Researcher: The binder covers a patch of helix, strand and loop on a bacterial SnoaL-like domain-containing protein.

The target sequence is MTERSEASVETLKAITAAFNAHDLDAIMEFFAEDCSLDMPRGPEPWGQRLTGKDAVRAGLATRFAGLPDVHYGEDRHWVSGDLGVSEWLLTGTRADGEKVCVRGCDHWEFRGGEVIRKDSYWKIVEPAT

The starting binder is MKEELKKKAEKIAEEMKEEYKKEGREDAVPYYLFDEFWEEIKNVENRKEQDKLAYFAGSLLNQ

This is the structural model for those sequences.
């Protein structure tokens, strides 16, 4: 089998499954040592940037701790060269019992079959009244 | 050792919330807490222990 050097929908689906399993070991196997993650919230225009595989792992652990039942459903994926997009419906429950239900997406960048960048975005859900 | 880091994280979180409350920046505490805590745990070489500490920090960020 020819070694892959591009993003693929199959890879994005596998990553989503690892996220839904909350399996940090499986998730980080997709990431390069020099990867980065832009969290969807933070004090900067890009959210909060975590740099390096160990920092990214820790940041994902904080996501799972904050939303222990987080699930990325209704996922759809597109790829072009080394770029990918995953779109999903995120659901979860905060510590105070508040339900989260929000659409969002991840922009992926790959190098040699490994993730070098995950850039995450969430819709802003406003109260109806 | 693990308990020491947890207690330090809780103290840092409380102090930062009070300082940012005075400045009207309470919404920034969760992000700065992660940065401070990451600096404390990034050199912990036991992966399982580092994961547990990161999970703890995440619980503080969402309170």
């Amino acid at each position: 089998m020819t070694e892959r050097s591009e993003a693929s929908v199959e890879t994005l689906k596998a990553i989503t499954a690892a996220f839904n399993a909350h399996d940090l070991d499986a998730i980080m196997e997709f990431f390069a040592e020099d990867c980065s993650l832009d969290m969807p919230r933070g004090p900067e225009p890009w959210g909060q940037r975590l740099t390096g595989k160990d920092a990214v792992r820790a940041g994902l652990a904080t996501r799972f701790a904050g939303l222990p039942d987080v699930h990325y459903g209704e996922d759809r994926h597109w790829v072009s060269g080394d770029l990918g997009v995953s779109e999903w419906l995120l659901t979860g429950t905060r510590a105070d019992g508040e339900k989260v239900c929000v659409r969002g997406c991840d922009h992926w960048e790959f190098r040699g079959g490994e993730v070098i960048r995950k850039d995450s975005y969430w819709k802003i859900v406003e109260p109806a009244t | 050792m693990k308990e020491e880091l947890k207690k330090k994280a809780e103290k840092i979180a409380e102090e930062m919330k009070e300082e940012y409350k005075k400045e009207g920046r309470e919404d920034a505490v969760p992000y700065y807490l992660f940065d401070e805590f990451w600096e404390e745990i990034k050199n912990v070489e036991n992966r399982k222990e580092q994961d547990k500490l990161a999970y703890f920090a995440g619980s503080l960020l969402n309170q």

How are substitutions in the binder judged?

Modeller: Every structure and outcome here is computed, and none is measured. Each design is compared with the incumbent, the best so far.

Researcher: What does G58L do in the binder's third helix?

Modeller: It is predicted to weaken binding. Leucine adds bulk where there was no side chain, but neither this design nor the start has a reliable placement on the target, so contacts cannot explain the result.

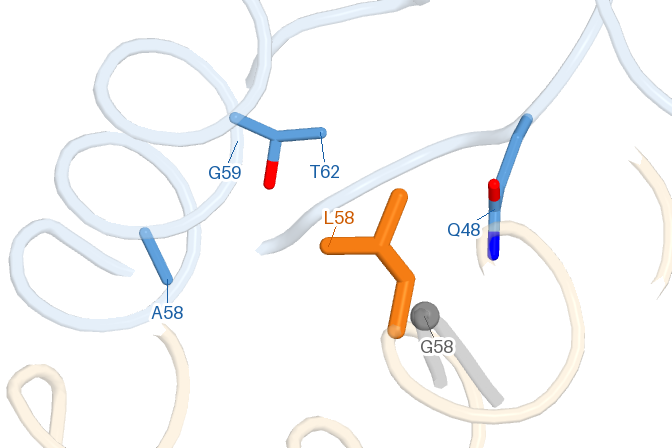
G58L near target Q48, A58, G59 and T62, with the old binder overlaid on the new pose, the old residue gray, the new orange and target residues blue. The close-ups each come from a single predicted structure, whose polar contacts are dashed; the description keeps to bonds found in a majority of the models.

Researcher: And the polar alternative, G58N?

Modeller: Computed binding goes down again. The placement remains uncertain, leaving no contacts to interpret, and glycine stays.

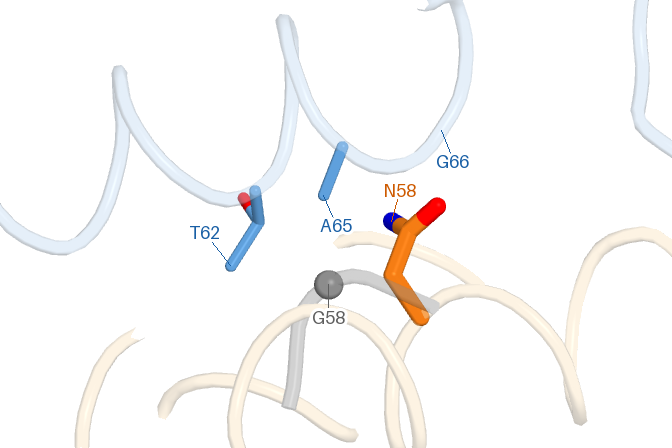
G58N with target T62, A65 and G66.

Researcher: What about R47E+S59A, in the same helix?

Modeller: The pair is predicted to impair binding. It reverses a charge and removes a hydroxyl, but the two effects cannot be separated, and there is still no dependable pose.

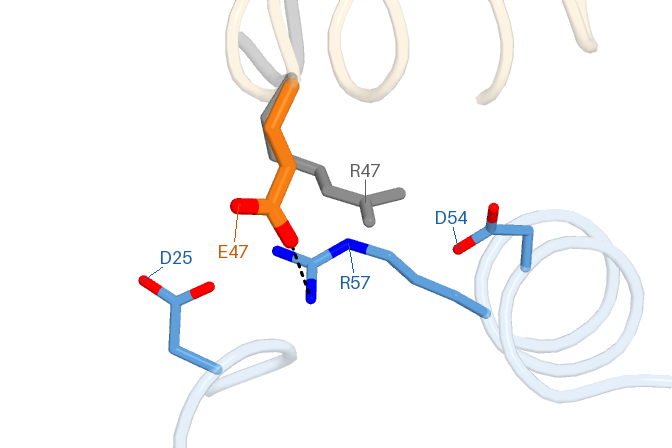
R47E with target D25, D54 and R57.

Researcher: How does K52E fare?

Modeller: Computed binding goes up, making this the incumbent. The binder now has a credible placement, although its E52, in the third helix, makes no consistent contact with the target. The charge reversal may act indirectly.

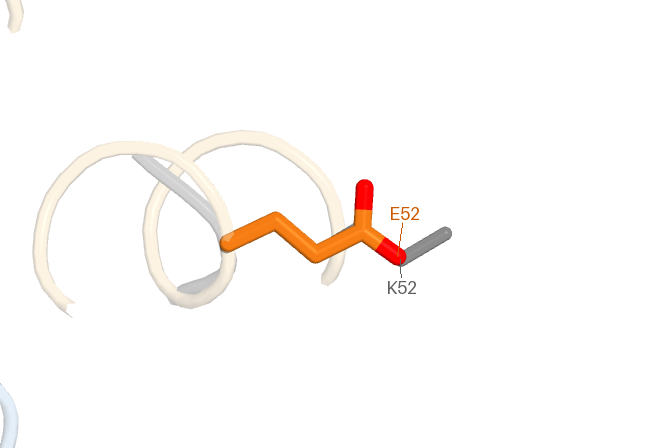
K52E, with no target residue near enough to draw.

Researcher: What happens with A28L, in the second helix?

Modeller: It is predicted to strengthen binding greatly, and is kept. Alanine had no lasting contact, and leucine only grazes target P43. Elsewhere, binder Y31 comes to rest against target Q48, and binder L61 against target T62. Binder Y55 leaves target L24, and binder Q63 loses its hydrogen bond to target R63. The gain plausibly reflects this resettling more than leucine's own contact.

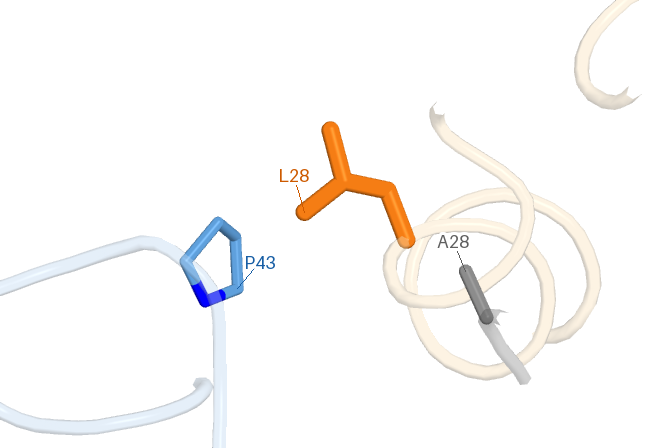
A28L beside target P43, with the old binder overlaid on the new pose.

Researcher: And V44I, in a binder loop?

Modeller: Computed binding goes down, so valine stays. Neither side chain engages the target consistently. Binder Y32 gains contact with target P43, which does not explain the decline.

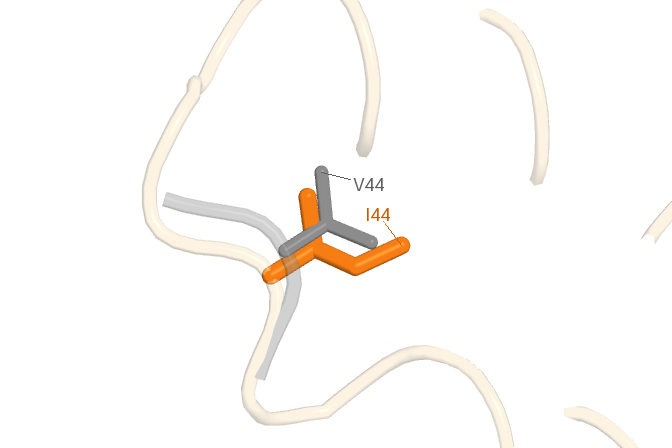
V44I, with no target residue within drawing range.

Researcher: What comes of Y31F+L61I?

Modeller: Together they are predicted to improve binding, and both carry forward. Without the hydroxyl, binder F31 still lies against target R41, G42, P43 and Q48, keeping the backbone hydrogen bond to Q48. In the third helix, binder I61 meets target T62 more lightly than leucine did, while neighbouring binder N62 gains a hydrogen bond to the T62 backbone. This design alone cannot divide the credit.

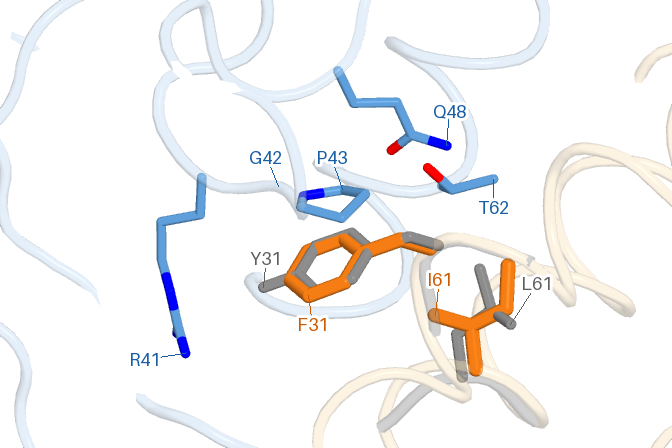
Y31F+L61I with target R41, G42, P43, Q48 and T62.

Researcher: What does F31L do?

Modeller: Computed binding goes down sharply. Leucine keeps the backbone bond to target Q48, but its packing shrinks to target G42. Binder D27 gains a salt bridge and a backbone hydrogen bond with target R41, while binder R25 brings a like charge near that arginine and binder N62 loses its bond to target T62. A flat ring probably covers this loop better than a branched chain.

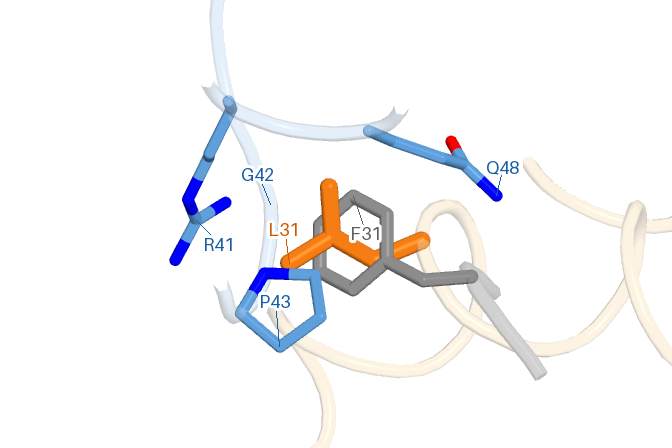
F31L with target R41, G42, P43 and Q48.

Researcher: And F31Q+D51Q+A54M?

Modeller: That combination is predicted to weaken binding severely, and the placement becomes uncertain. In the incumbent, F31 covers the target loop, D51 forms a salt bridge with target R57, and A54 sits against target A58. Losing the ring, losing the charge or crowding a close fit could each contribute.

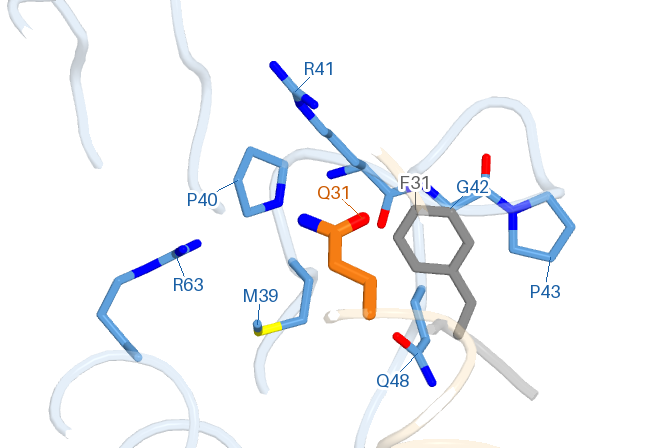
F31Q with target residues including R41, G42, P43 and Q48.

Researcher: How about F34I, in the second helix?

Modeller: Computed binding goes far down. Binder F34 rests on target L50, A58, G59 and T62, spanning strand and helix, whereas isoleucine only skims target Q48, L50 and T62. Binder N62 also loses its hydrogen bond. The shorter, branched side chain seems unable to fill the ring's space.

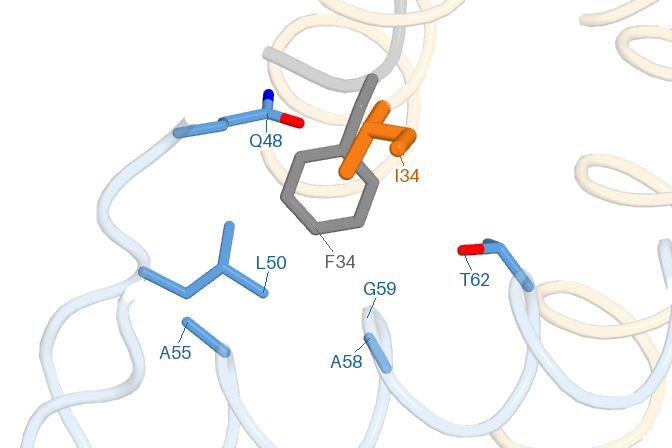
F34I with target Q48, L50, A55, A58, G59 and T62.

Researcher: What if tyrosine returns, with F31Y?

Modeller: Computed binding is essentially unchanged, and the incumbent keeps F31. Tyrosine makes the same contacts, including the backbone bond to target Q48, so the ring appears to matter and the hydroxyl little. This also points to L61I as the source of the earlier paired gain.

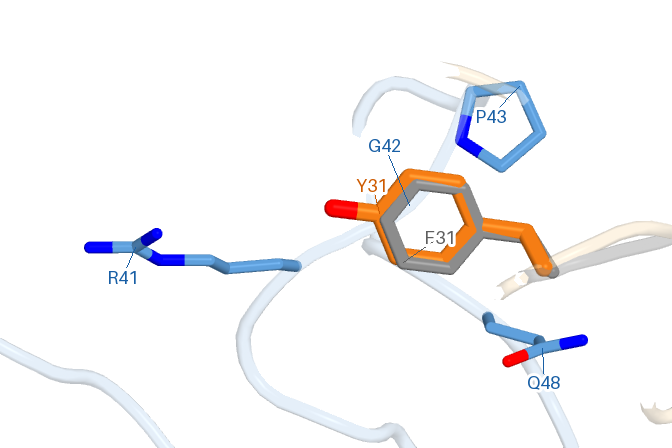
F31Y with target R41, G42, P43 and Q48.

Researcher: What does G58S do?

Modeller: It is predicted to impair binding greatly. Binder G58 brushes target T62 and A65, and with serine there is no trustworthy pose. The helices may approach too closely here to admit a side chain, which would also fit the leucine and asparagine results on the starting binder.

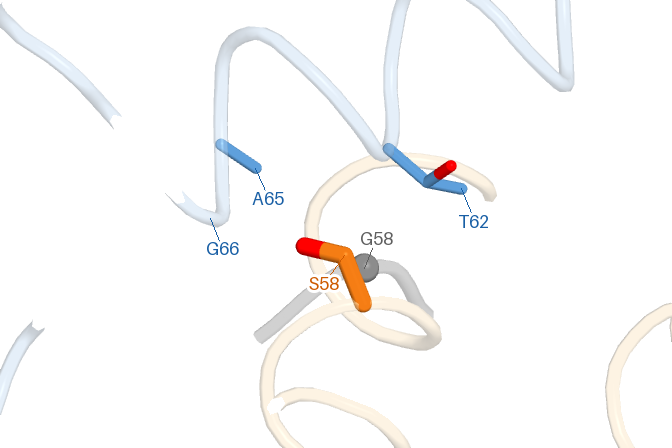
G58S with target T62, A65 and G66.

Researcher: And W38F, in the second helix?

Modeller: Computed binding goes down steeply. Tryptophan lies across target D54, A55 and A58, while phenylalanine leaves the binder's position unresolved. The small alanines probably offer a shallow surface that the larger double ring covers better.

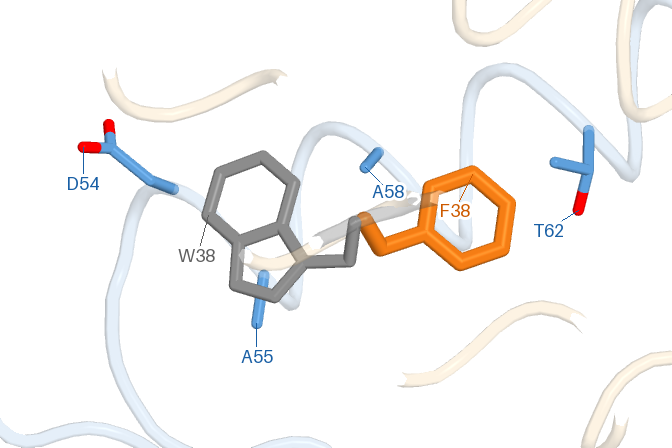
W38F with target D54, A55, A58 and T62.

Researcher: What about F31L+R47P+Y55E?

Modeller: These are predicted to weaken binding greatly, with no reliable placement left. In the incumbent, R47 forms a salt bridge with target D54 and lies against target R57 despite their like charges, and Y55 covers target A61, F64 and A65. F31L already costs loop contacts and computed binding alone. Proline may disturb the third helix, and glutamate may suit that nonpolar patch poorly, but neither effect is isolated.

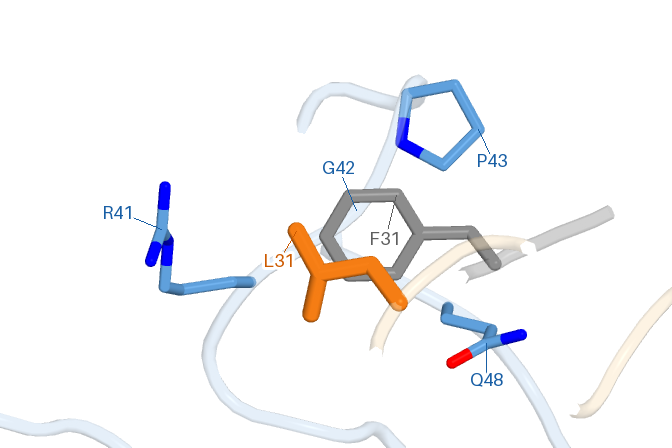
F31L, one of the three substitutions, with target R41, G42, P43 and Q48.

Researcher: How does F31M compare?

Modeller: Computed binding goes down by a wide margin. Methionine retains target P43 and Q48, including the backbone bond, but gives up R41 and G42. Binder Y55 gains target L24, while binder N62 loses both its bond to target T62 and its contact with target G66. A flexible hydrophobic chain apparently cannot replace the ring.

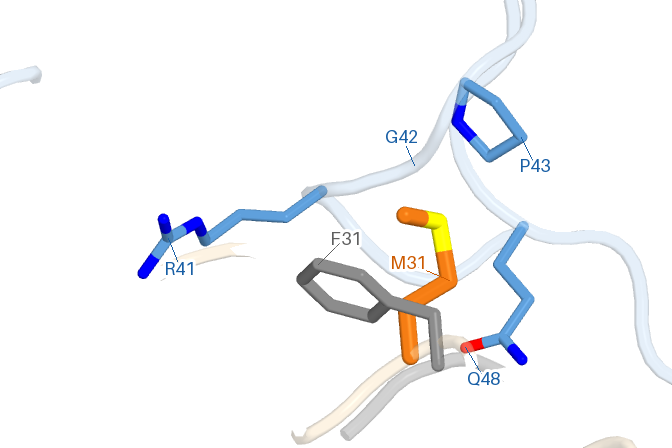
F31M with target R41, G42, P43 and Q48.

Researcher: And D51Y, in the third helix?

Modeller: It is predicted to impair binding severely. Aspartate pairs with target R57, whereas the tyrosine design has no dependable pose. The lost salt bridge is a likely cause, though added bulk may contribute.

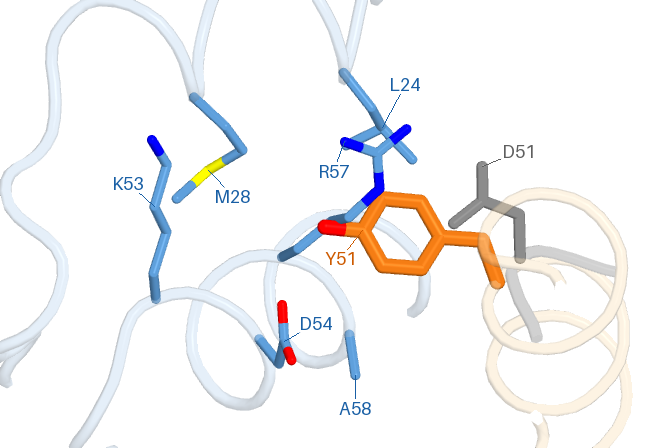
D51Y overlaid on the earlier design's pose, with target residues including D54, R57 and A58.

Researcher: What happens with K17R+F37L+S59T?

Modeller: Computed binding goes up, and all three are kept. Binder positions 17 and 37, in the first and second helices, have no persistent target contact before or after. Binder T59 just reaches target A65, as serine did. The contacts do not explain the gain, and no single substitution can claim it.

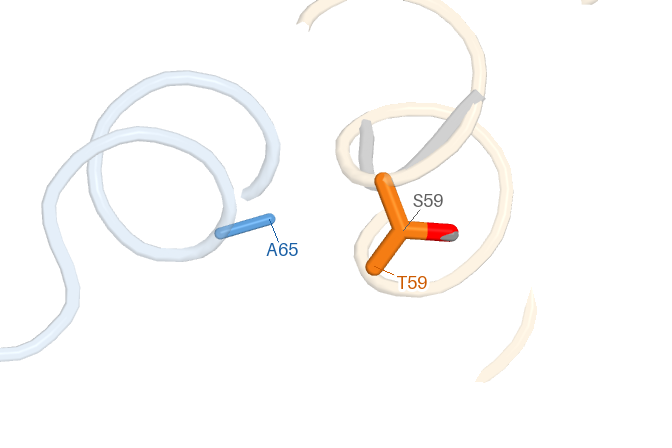
S59T beside target A65.

Researcher: Which design is best overall?

Modeller: This incumbent, carrying K17R+A28L+Y31F+F37L+K52E+S59T+L61I. Its interface is confidently modelled, and its predicted binding is far stronger than the start's.

Its sequence is MKEELKKKAEKIAEEMREEYKKEGREDLVPFYLFDELWEEIKNVENRKEQDELAYFAGTLINQ

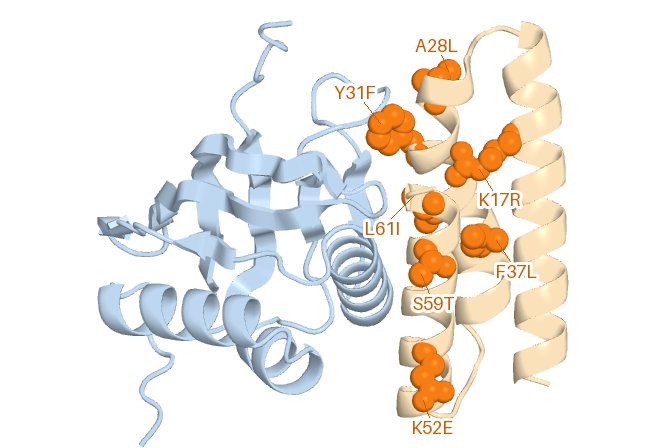
The whole final complex, with the target pale blue, the binder pale orange and side chains that differ from the start as orange spheres.

Researcher: What does this target want from a binder?

Modeller: The predictions favor an aromatic face on the binder's second helix: phenylalanine or tyrosine at 31 over target R41, G42, P43 and Q48, phenylalanine at 34 between target L50 and the adjacent helix, and tryptophan at 38 over target D54, A55 and A58. Binder Y32 adds contact with target P43, and binder D35 a hydrogen bond to target Q48, though neither is varied.

Along the third helix, they favor complementary charges, with binder D51 facing target R57 and, on less direct evidence, binder R47 facing target D54. The binder's small A54 and aromatic Y55 meet nonpolar parts of the target helix, though neither is changed alone. Glycine is favored at binder position 58 and isoleucine at 61, beside the hydrogen bond from binder N62 to target T62.

They argue against non-aromatic residues at binder positions 31 and 34, a smaller ring at 38, losing the acid at 51, or adding a side chain at 58. The predicted gains come with that core preserved and with changes at positions that touch the target lightly or not at all.